# Reshaping a Minibinder for a Bacterial Cupin

Our target is a bacterial cupin type-2 domain-containing protein.

Target sequence: MPNRIDRDLEVELHDVFHVQQVTRDTPIEEAVGADLVTMESGQSSQTHRHNFSETVLFFLGGEATVFINDAPHAVSAGDRILIHKAEYHSVATSAVSGCSFLSVQTPPILSKATGFRDLEWREGGSAARD

Starting binder: SSFVEVAEAVIEILRLAAISNSEEDRRELRRLVESADPLALDIVDTILSMLLSRSPPRDPRRRATLRSMHKAVRKRMRELARERRRRH

Co-folded model of the target and the binder:
């Protein structure tokens, strides 16, 4: 295996998040989940939480509001925000600017060994179908 | 350009730190840290802190390599912070 990442990572759409799983198939994939995420302008994600994983969002471009337990946090490129286990959160972009960020979760929210996905939607939802 | 490049640098540094077991690997790792964008260093610092506190590798050599990398990253971040202050 080469020591460089594959630049042609598959883009997956999850809710309003365009996601590339950058740690998949690497030696660290079971210790940390890292995703490149892009949102278009004028979007708002569904509110969700991770019960076993902590998440750090590192904003790389654009601007957004991250809601944590409904409290708004304005973020832009260079900012980071920690989301603790079980905290409900969502991300919203304005009509004029999208955003991009690296989302880092430890442990990863998807367990390859069990197929379990640590994702709980607010308002009675369970983890989305895989 | 910059956010993909930052993510690539973060992953390359972390992958190399995770598998490093030769002097050549450690030399390349030092080179990557010394040339890295400050945002990439900040991300790597945060990830290594989370990893070492929550899910440290069971192999003592890998733990030592990751701790050594963490120190190198923090040293470089302090250097860049001092350099930035001189410019302002």
């Amino acid at each position: 295996m080469p020591n460089r990442i594959d630049r042609d990572l598959e883009v997956e759409l999850h809710d309003v998040f365009h996601v590339q799983q950058v740690t998949r198939d690497t030696p660290i994939e079971e210790a940390v989940g890292a995703d490149l995420v892009t949102m278009e302008s004028g979007q708002s994600s569904q509110t969700h939480r991770h019960n076993f994983s902590e998440t750090v969002l590192f904003f790389l471009g654009g601007e957004a509001t991250v809601f944590i337990n409904d409290a708004p946090h304005a973020v832009s490129a260079g900012d980071r925000i920690l989301i603790h286990k079980a905290e409900y959160h969502s991300v919203a972009t304005s009509a004029v600017s999208g955003c991009s960020f690296l989302s880092v979760q430890t442990p990863p929210i998807l367990s390859k060994a069990t197929g379990f996905r640590d994702l709980e939607w607010r308002e009675g939802g369970s983890a989305a179908r895989d | 350009s910059s956010f993909v490049e930052v993510a690539e640098a973060v992953i390359e540094i972390l992958r190399l730190a995770a598998i490093s077991n030769s002097e050549e690997d450690r030399r390349e790792l030092r080179r990557l840290v010394e040339s890295a964008d400050p945002l990439a260093l900040d991300i790597v610092d945060t990830i290594l802190s989370m990893l070492l506190s929550r899910s440290p590798p069971r192999d003592p050599r890998r733990r030592a390599t990751l701790r050594s990398m963490h120190k190198a990253v923090r040293k470089r971040m302090r250097e860049l912070a001092r350099e930035r202050r001189r410019r302002h």

Every structure and binding effect here is a computed prediction, and none has been measured by experiment.

## 1. Ala18→Thr

Does Ala18→Thr give the binder better affinity than the starting design has? No, predicted affinity is poorer.

Ala18, in the binder's first helix, rests against target Ile28. With threonine there, the binder has no reliably predicted placement. Perhaps a branched, polar side chain fits awkwardly in this particular arrangement. The starting design remains the template, the best design so far, on which each new swap is made.

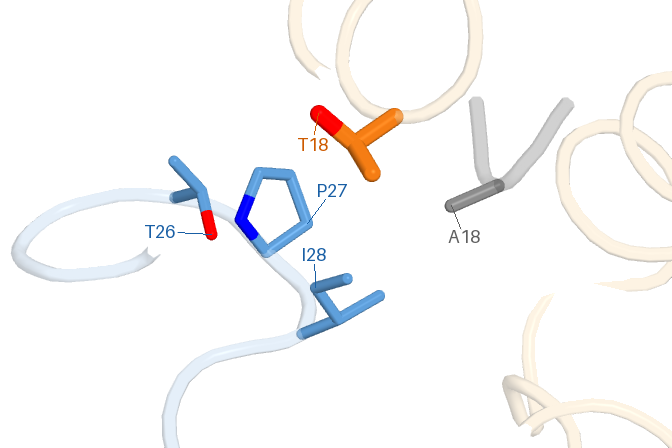
Ala18→Thr beside target Thr26, Pro27 and Ile28, with the old side chain gray, the new one orange and the target's residues blue. These views use one predicted model apiece and draw its polar contacts as dashes; the description keeps to bonds found in a majority of the models.

## 2. Ile47→His

What does Ile47→His do to binding? It greatly weakens predicted binding.

Ile47, in the binder's third helix, lies against target Val104, and the variant finds no convincing position on the target. Burying histidine's polar ring without hydrogen-bond partners is costly, which is a likely explanation. We keep isoleucine.

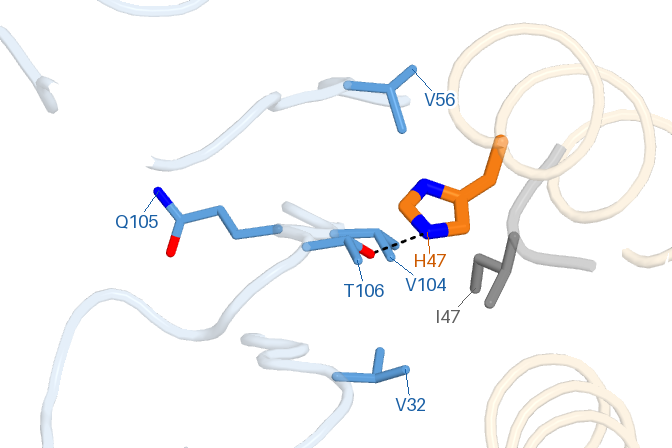
Ile47→His with target Val32, Val56, Val104 and Thr106.

## 3. Ala7→Pro, Glu8→Met, Ile11→Gly and Met50→Val

Is a variant combining Ala7→Pro, Glu8→Met, Ile11→Gly and Met50→Val an improvement or a regression? A regression in predicted binding.

In the template's first helix, Ala7 grazes target Leu36, Glu8 forms a salt bridge with target Arg7, and Ile11 meets target Ile5 and Val22. In the third, Met50 covers target Val56 and Thr106. How the variant docks is uncertain. Proline and glycine both tend to destabilize helices, methionine cannot form a salt bridge, and valine has little reach. Any of these could matter, so we cannot single one out, and none is kept.

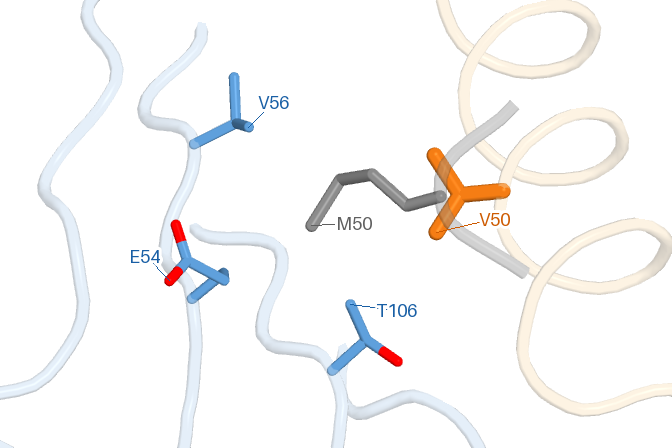
Met50→Val with target Glu54, Val56 and Thr106.

## 4. Leu51→Lys

What does Leu51→Lys do to the strength of the complex? It weakens the modelled complex severely.

Leu51, on the third helix, touches target Ala31, whose methyl group offers nothing to balance a charge. The lysine variant cannot be placed with confidence, suggesting that this spot prefers a nonpolar partner. Leucine stays.

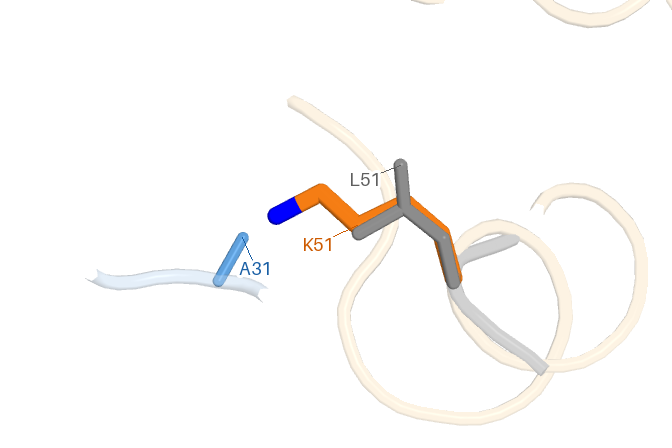
Leu51→Lys near target Ala31, with the variant laid onto the earlier design's pose.

## 5. Asp42→Ser

Does Asp42→Ser improve on the template's affinity? No, computed affinity falls.

Asp42, also on the third helix, makes a salt bridge with target Arg80. Serine is shorter and uncharged, and the variant has no clear docking arrangement. The charge pair probably helps position the helix, and we retain it.

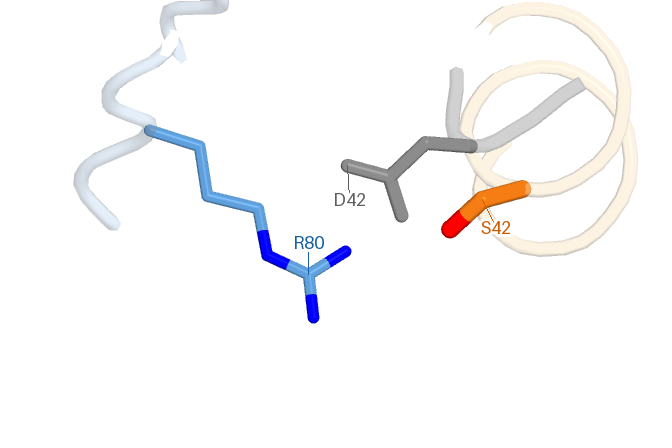
Asp42→Ser beside target Arg80.

## 6. Arg15→Val

What happens to binding with Arg15→Val? Nothing notable; predicted binding holds steady.

Arg15, on the first helix, leans on target Thr26, whereas valine meets target Pro27 and Ile28. Elsewhere, binder Glu8 gains a salt bridge with target Arg4, and binder Met50 reaches target Glu54. The new contacts may simply offset what arginine supplied. A tie leaves the template unchanged.

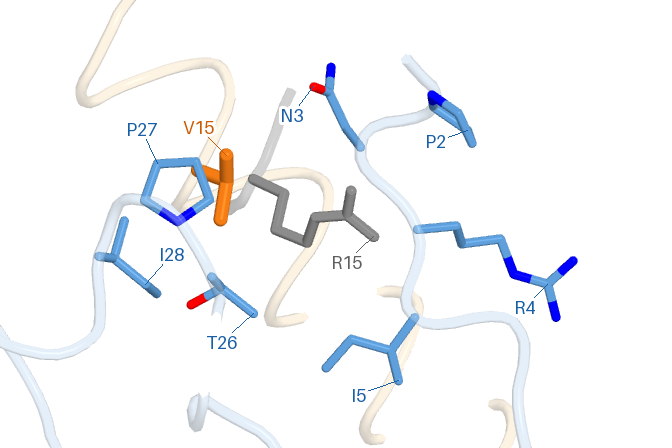
Arg15→Val with target Arg4, Ile5, Thr26, Pro27 and Ile28.

## 7. Glu8→Asp

For binding, is Glu8→Asp an improvement or a regression? A predicted improvement.

Glu8 lies against target Arg7 and pairs with its charge. Aspartate, one methylene shorter, forms a salt bridge with target Arg4 instead. Either acid complements this arginine-bearing loop, but the shorter one may suit the helix's present position better. Asp8 enters the template.

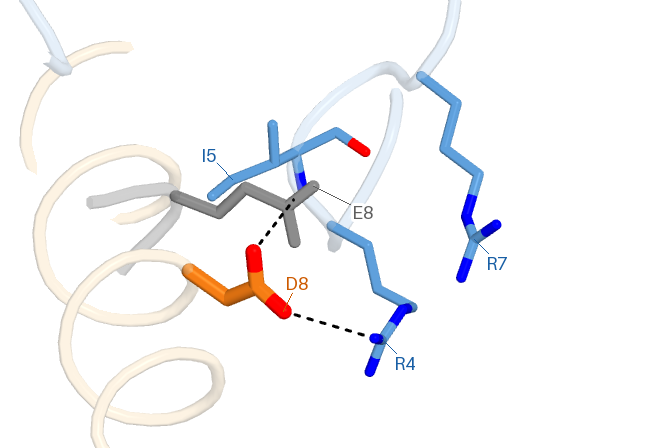
Glu8→Asp with target Arg4, Ile5 and Arg7.

## 8. Ile43→Tyr

How does Ile43→Tyr affect the strength of the complex? It is predicted to weaken it greatly.

Ile43, on the third helix, sits against target Phe58. You might expect two aromatic rings to pair well, yet the variant has no dependable placement. Tyrosine may be too bulky for this strand surface, or its hydroxyl may lack a partner. We keep Ile43.

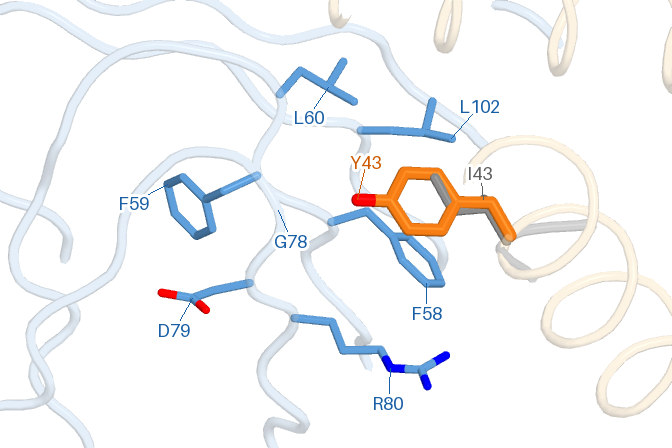
Ile43→Tyr with target Phe58, Leu60, Arg80 and Leu102.

## 9. Leu14→Ile

Does Leu14→Ile give better affinity than the template has? Yes, predicted affinity is better.

Leu14, on the first helix, has no consistent contact with the target, while isoleucine meets target Val22. Binder Ile11 and Arg15 also gain contact with target Leu9, and Arg15 hydrogen-bonds to the backbone of target Arg24. In exchange, binder Thr46 loses its hydrogen bond to target Arg80, and binder Met50 leaves target Val56. Moving the side chain's branch point seems to seat the first helix more favorably. Ile14 is carried forward.

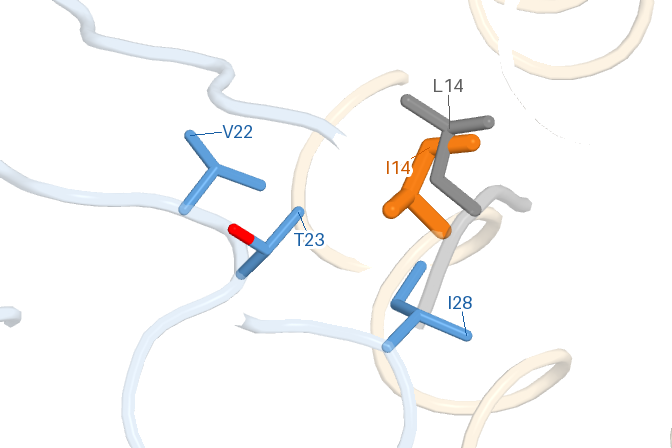
Leu14→Ile with target Val22, Thr23 and Ile28.

## 10. Phe3→Ser

What does Phe3→Ser do to binding? It strengthens predicted binding.

Near the start of the first helix, Phe3 contacts target Leu36, Leu60 and Ser100. Of these, serine keeps only Leu60. Binder Val10 now reaches target Leu102, while binder Arg54 loses its salt bridge with target Glu54. The contacts alone do not explain the gain, though removing a large ring might let the helix settle differently. Ser3 joins the template.

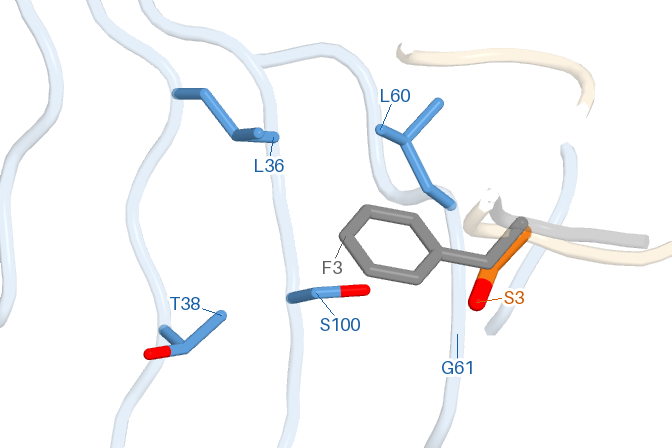
Phe3→Ser with target Leu36, Leu60 and Ser100.

## 11. Ile11→Gln

Is Ile11→Gln an improvement or a regression over the template? A regression in computed binding.

Both side chains touch target Leu9 and Val22, but the surroundings shift. Binder Ile14, Arg15 and Leu16 lose contact with target Val22, Leu9 and Ile5, respectively. Binder Ser3 gains a hydrogen bond to target Ser100, and binder Ile19 meets target Pro27. In this template, the polar amide may support the neighboring packing less well. Isoleucine stays.

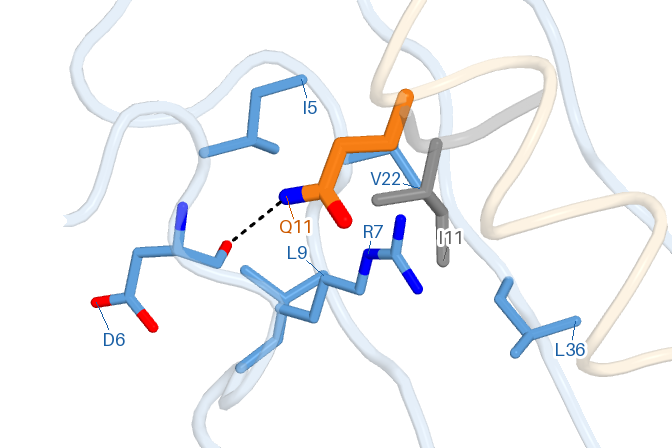
Ile11→Gln with target Ile5, Leu9 and Val22.

## 12. Val10→Tyr

What does Val10→Tyr do to the strength of the complex? It weakens the modelled complex sharply.

Tyrosine keeps valine's contact with target Leu102, but binder Ala7, Ile11 and Ile14 come away from target Leu36, Leu9 and Val22, respectively. Binder Ile19 gains target Pro27. The large ring plausibly wedges part of the first helix off the surface, and we retain valine.

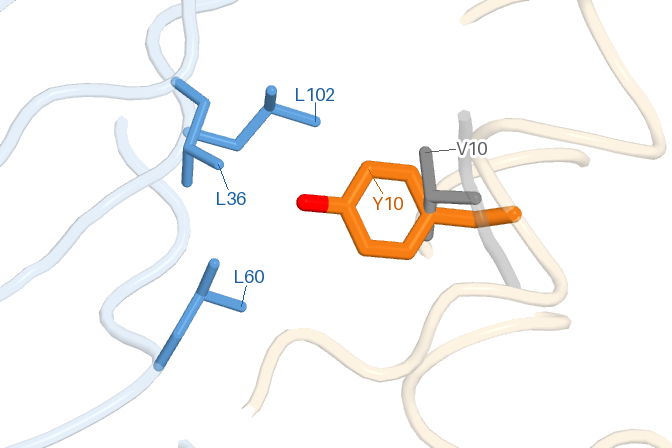
Val10→Tyr with target Leu36, Leu60 and Leu102.

## 13. Arg85→Ala

Does Arg85→Ala raise affinity above the template's? No, predicted affinity is about equal.

This position is in the binder's fourth helix, where neither side chain keeps contact with the target. Binder Asp25 stops touching target Pro2, at no evident cost. The template stands.

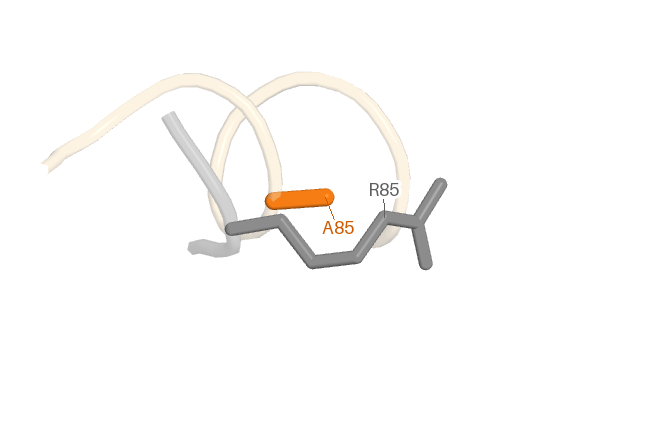
Arg85→Ala, with no target residue close enough to be drawn.

## 14. Arg15→Asp

How does binding respond to Arg15→Asp? It is predicted to become much weaker.

In the current template, Arg15 lies along target Leu9, Val22 and Thr26 and hydrogen-bonds to the backbone of target Val22 and Arg24. Aspartate touches only target Ile5. Although binder Ile19 gains target Pro27, binder Val10, Ile11 and Glu12 lose target Leu102, Leu9 and Arg7, respectively.

Recall that valine is tolerated on the template of round 6. The trouble may therefore lie in placing a short, charged group among nonpolar side chains and backbone carbonyls, as much as in losing arginine. We keep Arg15.

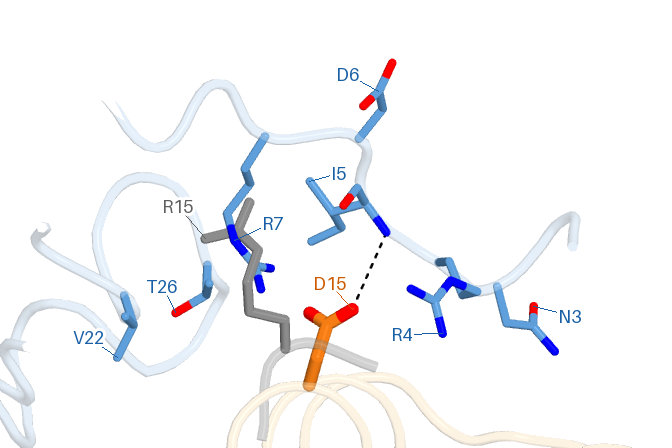
Arg15→Asp with target Ile5, Arg7, Val22 and Thr26.

## 15. Ala18→Thr

On the current template, is Ala18→Thr an improvement or a regression? A large regression in predicted binding.

Alanine touches target Thr26 and Ile28, while threonine keeps only Ile28. As in the previous round, binder Val10, Ile11 and Glu12 lose target Leu102, Leu9 and Arg7. Binder Ser3 gains a hydrogen bond to target Ser100, and binder Ile19 and Leu39 meet target Pro27 and Leu60. The extra bulk appears to shift the helix into a position that suits this sequence poorly. Alanine stays.

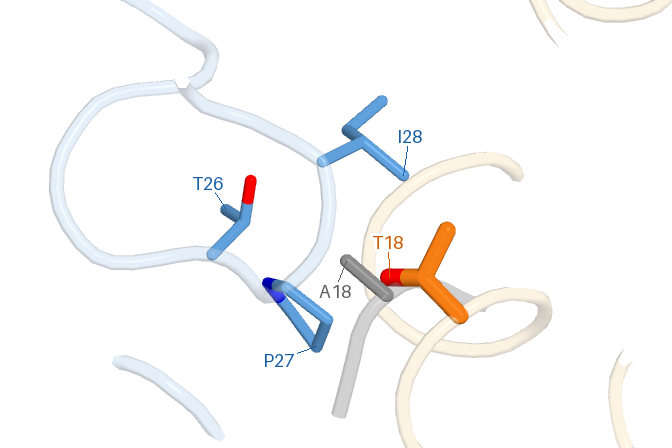
Ala18→Thr with target Thr26, Pro27 and Ile28.

## 16. Asp8→Glu, Ile11→Gln, Ala18→Thr and Leu39→Gln

What do Asp8→Glu, Ile11→Gln, Ala18→Thr and Leu39→Gln together do to the strength of the complex? They strengthen the predicted complex.

Asp8, which by now pairs with target Arg7, gives way to a glutamate with no lasting target contact. Gln11 keeps target Val22 but loses Leu9. Thr18 meets target Pro27 and Ile28, where alanine meets Thr26 and Ile28. On the third helix, Leu39 only brushes target Phe59 and Leu60, whereas Gln39 hydrogen-bonds to the backbone of Phe59.

Elsewhere, binder Ser3 hydrogen-bonds to target Ser100, binder Val6 reaches target Leu60, and binder Ile14 moves from target Val22 to Ile28. Binder Val10 and Glu12 lose target Leu102 and Arg7.

Notice that Gln11 and Thr18 each fare worse alone. The new backbone bond may stabilize an arrangement that accommodates them, but Gln39 is never tested separately, so the credit belongs to the combination. All four swaps are kept.

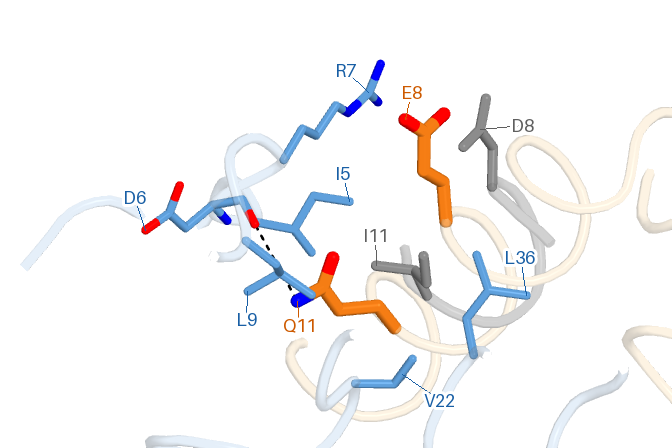
Ile11→Gln and Asp8→Glu with target Ile5, Arg7, Leu9 and Val22.

## The final design

Round 16 gives the best design overall, with far better predicted binding than the start. It carries Phe3→Ser, Ile11→Gln, Leu14→Ile, Ala18→Thr and Leu39→Gln, with position 8 back at glutamate.

Final binder: SSSVEVAEAVQEIIRLATISNSEEDRRELRRLVESADPQALDIVDTILSMLLSRSPPRDPRRRATLRSMHKAVRKRMRELARERRRRH

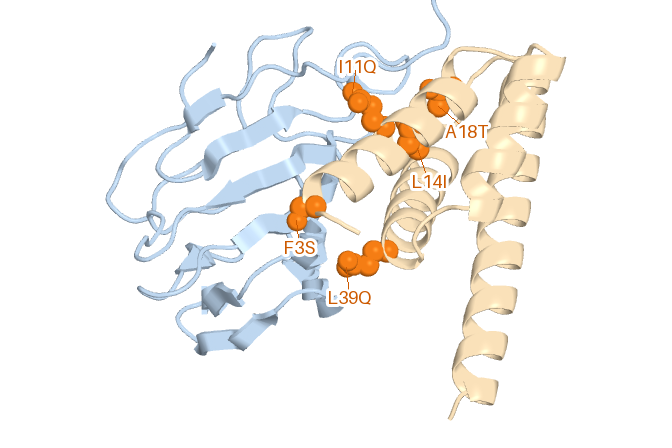
The whole final complex, with the target pale blue, the binder pale orange and the side chains that differ from the start as orange spheres.

## What does this target want from a binder?

The predictions favor a largely nonpolar face on the third helix. Binder Ile43, Thr46, Ile47, Met50 and Leu51 cover a patch that includes target Phe58, Leu102, Val104, Val32 and Ile28. Around it sit matched polar groups: binder Asp42 pairs with target Arg80, while binder Gln39 and Arg54 hydrogen-bond to the target's Phe59 backbone and Thr106, respectively.

On the first helix, they favor modest size and close fit, with serine at 3, valine at 10 and isoleucine at 14. Position 15 accepts arginine or, on the starting template, valine. Gln11 and Thr18 are favored only within the final combination, and position 8 need not keep a salt bridge.

The predictions argue against tyrosine at binder positions 10 and 43, histidine at 47, lysine at 51, aspartate at 15 and serine at 42. They also suggest judging each swap in context, since one that costs predicted affinity alone can still belong to a better design.